The target is a GGDEF domain-containing protein from Stomatobaculum.

Target sequence: MRRAAHADAFLKVKNRNAMEAHRRALMKRNAPRSVGVVYLDLNGLKQTNDRYGHKAGDRLLQRAVNFFAAYFPREHIYRAGGDEFVILESGLQEASFSARVRNLRKALKAHTAPQAAMGAAWRAREGLIQEALDEADAEMYRDKNGAGRFRGTKKQKQI

Starting minibinder: MLTTREILATPIYVVATAIAEVDDAITDVRKETGDEEIVAELQEVKAELEGILARLQELYERA

Predicted starting complex, target first:
Amino acid sequence: MRRAAHADAFLKVKNRNAMEAHRRALMKRNAPRSVGVVYLDLNGLKQTNDRYGHKAGDRLLQRAVNFFAAYFPREHIYRAGGDEFVILESGLQEASFSARVRNLRKALKAHTAPQAAMGAAWRAREGLIQEALDEADAEMYRDKNGAGRFRGTKKQKQI
Amino acid sequence: MLTTREILATPIYVVATAIAEVDDAITDVRKETGDEEIVAELQEVKAELEGILARLQELYERA
């Protein structure tokens, strides 16, 4: 039960189980309706939890979710892991999805924004949601390492 | 093109982050120095920032 006097204390984030159920439903239905995926990986959660406790880490998560929610509806945001979020959009045209992605990506580059890595992908059909998730995840991973290091801990590759 | 809510996202995040930094400072001052007079002053600063945040959130909700 929420306290009635706290307008700022709403953590309305769907969880990983909800995300997986949604993914499976989209794959089964496979309607000719688009899906857009944004993957986000928030920096600094472990350090905040370790130094200031889990309540402080929860507030960091809440601040980040509130920031993301300005760009995509909060009800489309899922917490996929401890510091990972996934946004699932259905029915948004590619140009409209891309514009929101550009706005969020540009905003996240500022030092005054949440420090997060980001990836995104769009598909024309619901059944392609796993492809979109995989592409967005891969782009997020590259963004996470893109601050001057694409091959950070990478071993030598054989051809 | 940015929406009003997208524009407000940054100042809201900045003020909310400042509140968190003041909380962290209160924790650190207590642990490292024990200066309870400074802690009391920082708690007042936090309360003022919370008022500012509430006003920004009201604007965001109307947008």
């Amino acid at each position: 039960m929420r306290r009635a006097a706290h307008a700022d204390a709403f953590l309305k984030v769907k969880n990983r189980n909800a995300m997986e159920a949604h993914r499976r439903a989209l794959m089964k239905r496979n309607a000719p309706r688009s899906v857009g995926v944004v993957y986000l990986d928030l920096n600094g959660l472990k350090q905040t939890n370790d130094r200031y406790g889990h309540k402080a880490g929860d507030r960091l998560l809440q601040r980040a979710v509130n920031f993301f929610a300005a760009y995509f509806p909060r009800e489309h945001i899922y917490r996929a892991g401890g510091d990972e979020f996934v946004i699932l959009e259905s029915g948004l045209q590619e140009a409209s999805f891309s514009a929101r992605v550009r706005n969020l990506r540009k905003a996240l580059k500022a030092h005054t924004a949440p420090q997060a890595a980001m990836g995104a992908a769009w598909r024309a059909r619901e059944g392609l949601i796993q492809e979109a998730l995989d592409e967005a995840d891969a782009e997020m991973y590259r963004d996470k390492n893109g601050a001057g290091r694409f091959r950070g801990t990478k071993k030598q590759k054989q051809i | 093109m940015l929406t009003t809510r997208e524009i407000l996202a940054t100042p809201i995040y900045v003020v909310a982050t400042a509140i968190a930094e003041v909380d962290d400072a209160i924790t650190d001052v207590r642990k490292e120095t024990g200066d309870e007079e400074i802690v009391a002053e920082l708690q007042e600063v936090k309360a003022e920032l919370e008022g500012i945040l509430a006003r920004l959130q009201e604007l965001y909700e109307r947008a």

All structures and outcomes here are model predictions, and experiments might show otherwise.

## Variant 1: positions 6 and 10

The binder substitutions p.Glu6Ile/p.Thr10Tyr leave the design far behind the start in the prediction. In the starting design, Glu6 of the first helix lies against target Tyr71 and hydrogen-bonds to target Asn103, while Thr10 only grazes target Phe67 and Thr112. The variant has no reliable placement on the target. Losing the hydrogen bond or adding a bulky ring could each be responsible.

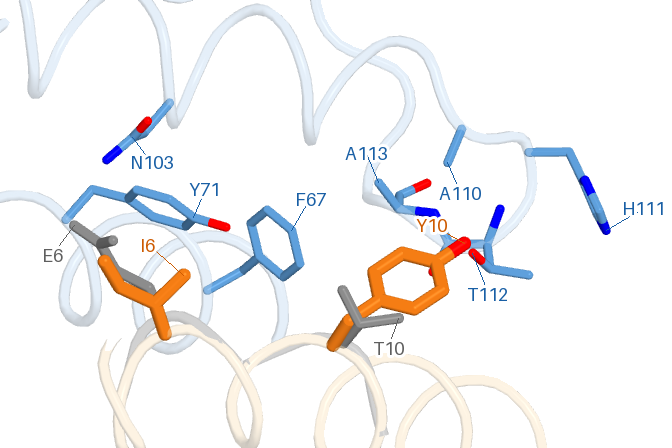
Close-up of p.Glu6Ile/p.Thr10Tyr laid onto the earlier pose, with old side chains gray, new ones orange and target residues, including Phe67, Tyr71, Asn103 and Thr112, blue. In every panel, a dashed line is a polar contact in that particular model; some don't hold up in repeat predictions, and the text doesn't count them.

## Variant 2: position 13

With p.Tyr13Leu, predicted binding is greatly reduced. Binder Tyr13, in the first helix, nestles among target Arg63, Phe67 and the loop of Thr112, Ala113 and Pro114. With leucine, the model cannot settle on a bound arrangement. A shorter, branched side chain probably cannot span this site as a flat ring does.

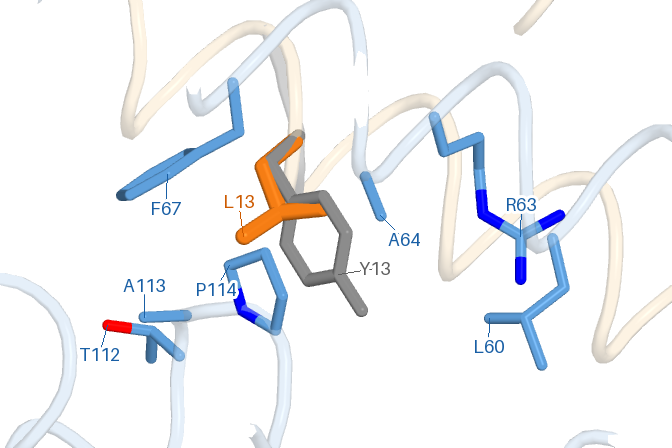
Close-up of p.Tyr13Leu laid onto the earlier pose, with target Arg63, Phe67, Thr112, Ala113 and Pro114.

## Variant 3: position 30

Predicted binding is essentially unchanged by p.Arg30Lys. Neither side chain makes lasting contact with the target from this part of the first helix, and the positive charge is conserved. The starting design remains the running best.

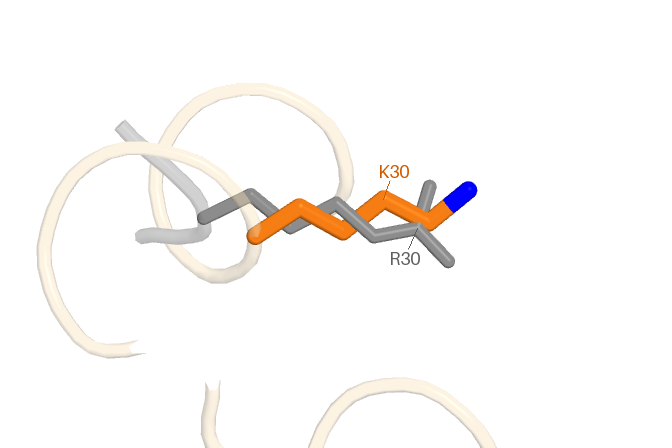
Close-up of p.Arg30Lys, with no target residue near enough to draw.

## Variant 4: position 9

The p.Ala9Leu variant is far inferior by the score. The methyl group of binder Ala9 rests against target Phe67, whereas the leucine variant cannot be positioned with confidence. The helix likely approaches too closely here to admit a larger group.

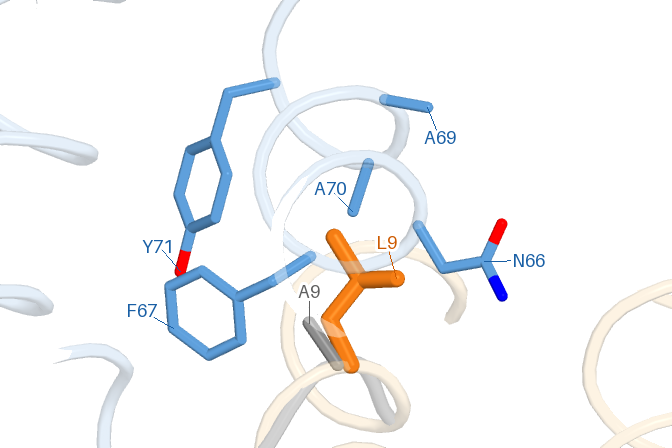
Close-up of p.Ala9Leu laid onto the earlier pose, with target Phe67, Ala70 and Tyr71.

## Variant 5: position 9

The p.Ala9Val variant comes out far behind in the prediction. Once again, alanine's contact with target Phe67 gives way to an uncertain placement. Valine is smaller than leucine, so the space appears very tight, and its branching near the backbone also suits a helix less well.

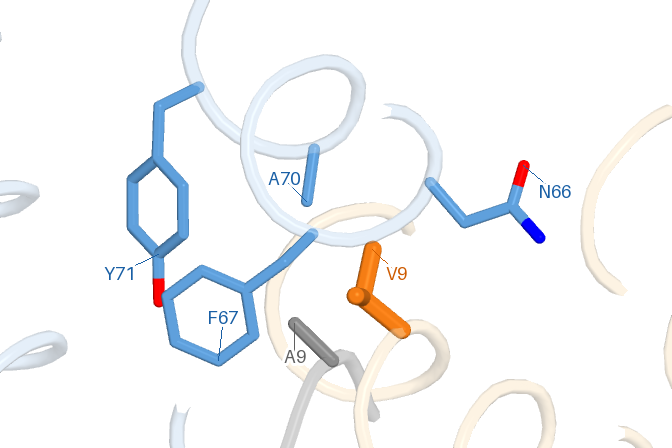
Close-up of p.Ala9Val with target Asn66, Phe67, Ala70 and Tyr71.

## Variant 6: position 16

With p.Ala16Asp, predicted binding is improved. Binder position 16, about a turn beyond Tyr13, touches target Arg63 both before and after. No salt bridge appears in this variant, so the contacts alone do not explain the gain, though a negative charge beside arginine is plausibly favorable. Asp16 is carried into the new running best.

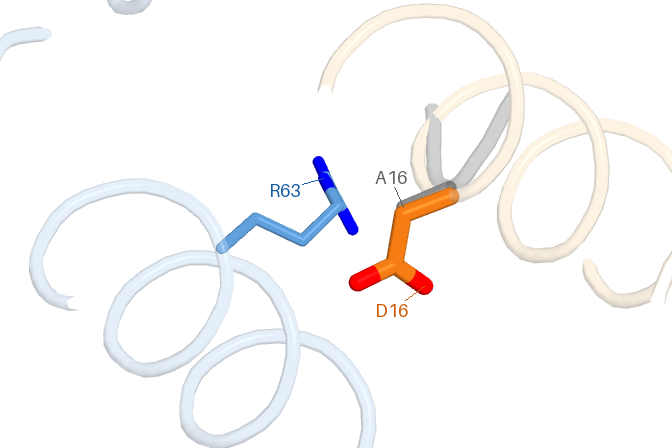
Close-up of p.Ala16Asp with target Arg63.

## Variant 7: position 13

Introduced alongside Asp16, p.Tyr13Leu is far inferior to the running best by the score. The ring's contacts with target Arg63, Phe67 and the Thr112 to Pro114 loop are again replaced by no dependable arrangement. The nearby aspartate does not appear to compensate.

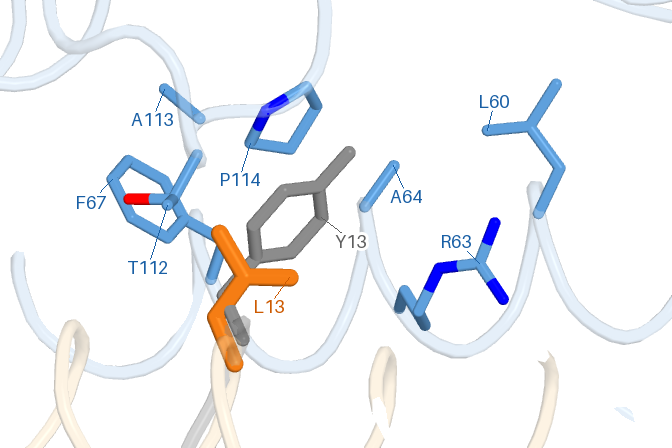
Close-up of p.Tyr13Leu with target Arg63, Phe67, Thr112, Ala113 and Pro114.

## Variant 8: positions 10 and 13

Predicted binding is greatly reduced by p.Thr10Ser/p.Tyr13Leu. The marginal contacts of binder Thr10 with target Phe67 and Thr112 are changed together with the broad ones of Tyr13, and the docking becomes uncertain. Leu13 alone causes a large setback, so this variant says little about serine.

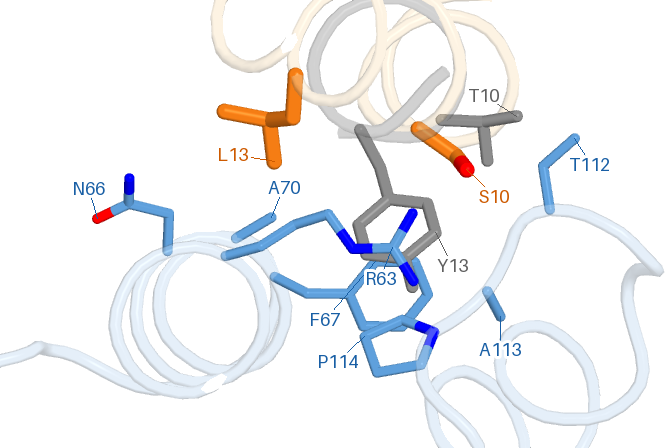
Close-up of p.Thr10Ser/p.Tyr13Leu with target Arg63, Phe67, Thr112 and Pro114.

## Variant 9: positions 20 and 24

The pair p.Ala20Asp/p.Asp24Tyr comes out ahead in the prediction. Binder Ala20 only brushes target Arg63, but Asp20 lies against both Arg59 and Arg63 and forms salt bridges with them. A turn farther along, Tyr24 keeps the contact that Asp24 made with target Tyr52, now ring against ring. Target Arg63 also gains a hydrogen bond from binder Tyr13 and contact with binder Thr17.

Charge pairing and a broader aromatic surface could both help, and their shares cannot be separated. Both substitutions enter the running best.

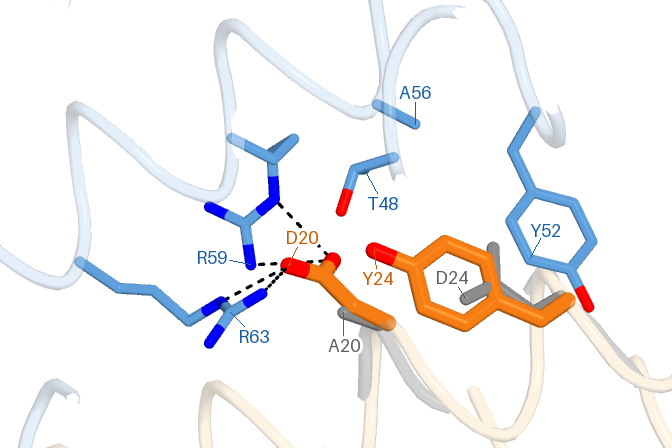
Close-up of p.Ala20Asp/p.Asp24Tyr with target Tyr52, Arg59 and Arg63.

## Variant 10: position 24

The p.Tyr24Val variant is inferior by the score. Valine still reaches target Tyr52, but binder Thr27 no longer does. Binder Tyr13 also loses its hydrogen bond to target Arg63, and Asp20 its close packing with that arginine. These losses suggest that the larger ring helps seat the helix.

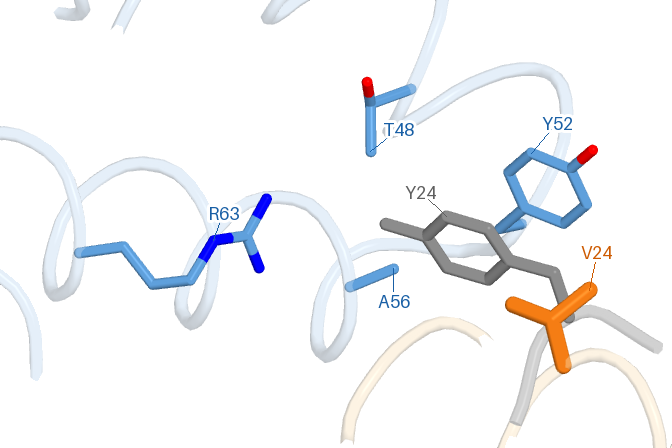
Close-up of p.Tyr24Val with target Thr48, Tyr52, Ala56 and Arg63.

## Variant 11: position 2

The p.Leu2Thr variant is about level with the running best in the prediction. Leu2, in the binder's N-terminal loop, leans on target Asn103, which threonine hardly reaches. That contact seems to contribute little, and the substitution is not kept.

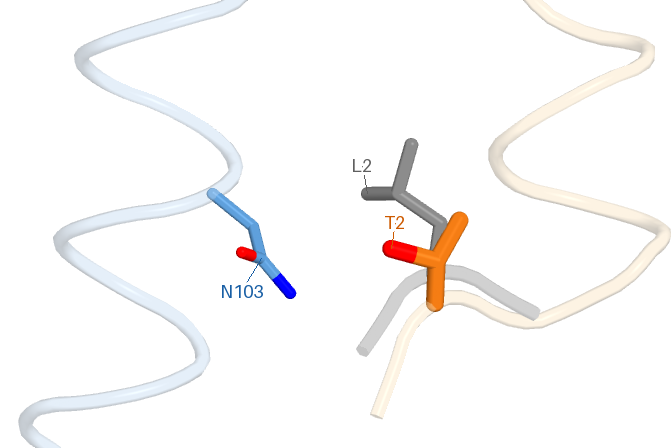
Close-up of p.Leu2Thr with target Asn103.

## Variant 12: position 13

With p.Tyr13Trp, the design is superior by the score. Tryptophan keeps tyrosine's contacts with target Arg63, Phe67, Thr112, Ala113 and Pro114, although the hydrogen bond to Arg63 disappears. Taken with the leucine variants, this suggests that a broad aromatic surface matters more here than a hydroxyl group. Trp13 joins the running best.

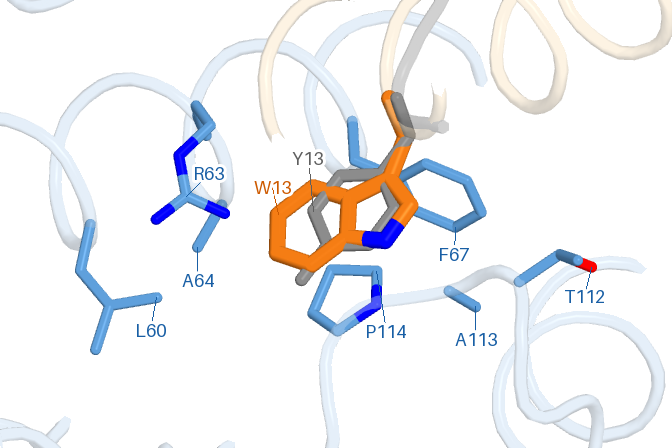
Close-up of p.Tyr13Trp with target Arg63, Phe67, Thr112, Ala113 and Pro114.

## Variant 13: position 24

In the Trp13 background, p.Tyr24Val reduces predicted binding. Valine stays in touch with target Tyr52, but binder Thr27 again loses contact with that ring. This time binder Asp28 also loses its salt bridge to target Arg51 and its hydrogen bond to Tyr52. In both backgrounds, Tyr24 appears to support contacts beyond its own.

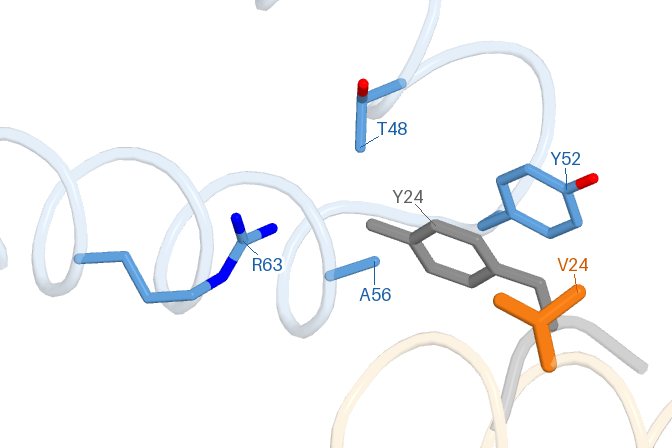
Close-up of p.Tyr24Val with target Thr48, Tyr52, Ala56 and Arg63.

## Variant 14: position 61

The p.Glu61Tyr substitution makes no appreciable difference to predicted binding. This position near the end of the binder's second helix has no persistent target partner with either side chain, so the ring probably has nothing to hold. Glu61 stays.

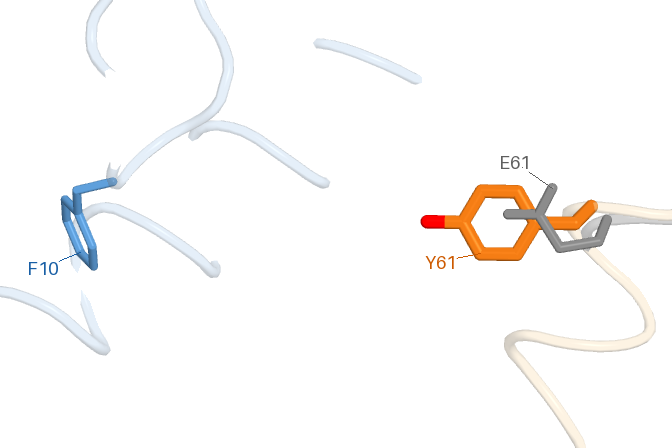
Close-up of p.Glu61Tyr with target Phe10.

## Variant 15: position 10

On its own, p.Thr10Tyr falls far behind the running best in the prediction. Binder Thr10 skims target Phe67 and Thr112, whereas tyrosine presses against Phe67 and Ala107. Closer contact is therefore no guarantee of a gain, and the ring may crowd the helix out of its preferred seat. Tyr10 could also account for the setback in variant 1, leaving the effect of Ile6 unknown.

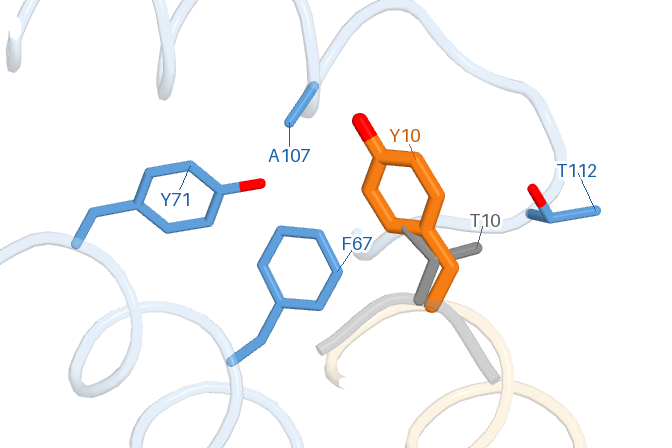
Close-up of p.Thr10Tyr with target Phe67, Tyr71, Ala107 and Thr112.

## Variant 16: position 2

Predicted binding stays about the same with p.Leu2Ala. Like threonine, alanine retains only a faint touch of leucine's contact with target Asn103, again suggesting that this binder side chain matters little. Leu2 is retained.

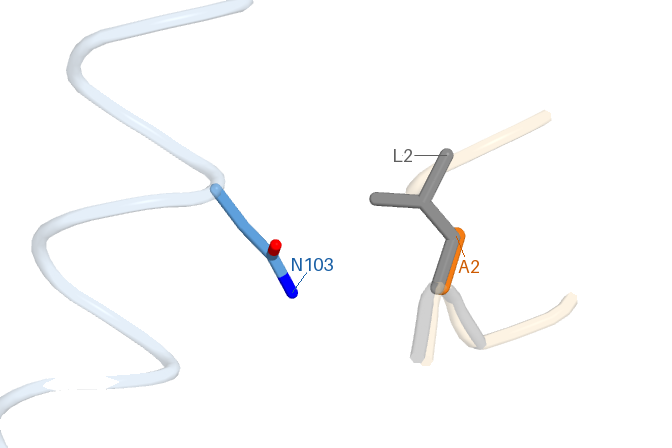
Close-up of p.Leu2Ala with target Asn103.

## The resulting design

The overall best is variant 12, which carries p.Tyr13Trp/p.Ala16Asp/p.Ala20Asp/p.Asp24Tyr. It is far superior to the start by the score, and its interface is modelled with confidence.

Final sequence: MLTTREILATPIWVVDTAIDEVDYAITDVRKETGDEEIVAELQEVKAELEGILARLQELYERA

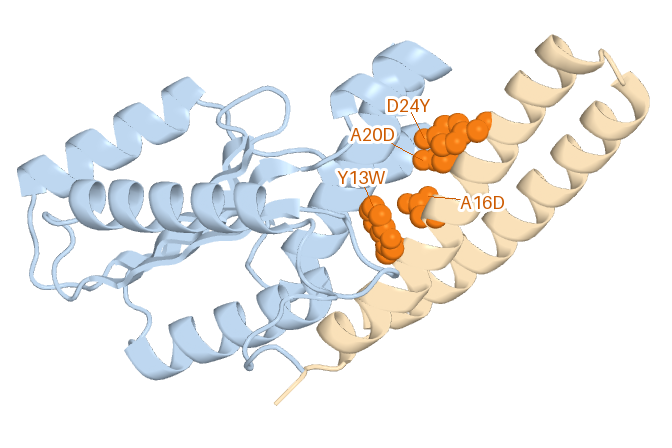
The whole final complex, with the target pale blue, the binder pale orange and side chains that differ from the start as orange spheres.

The predictions favor a binder whose first helix matches the target's surface along its length. Position 13 needs a broad aromatic side chain, with tryptophan the best of those tried, between target Arg63, Phe67 and the Thr112 to Pro114 loop. Acidic residues suit positions 16 and 20: in the final model, Asp16 forms a salt bridge with target Arg59, Asp20 pairs with Arg59 and Arg63, and binder Thr17 hydrogen-bonds to Arg63. At position 24, tyrosine is preferred over valine against target Tyr52, beside the contacts of binder Thr27 and Asp28 with that ring and the salt bridge from Asp28 to target Arg51.

Near target Phe67, the predictions favor keeping the binder's small Ala9 and Thr10. The substitutions to avoid are leucine or valine at 9, tyrosine at 10, leucine at 13 and valine at 24. Those tried at positions 2, 30 and 61 leave predicted binding about where it was.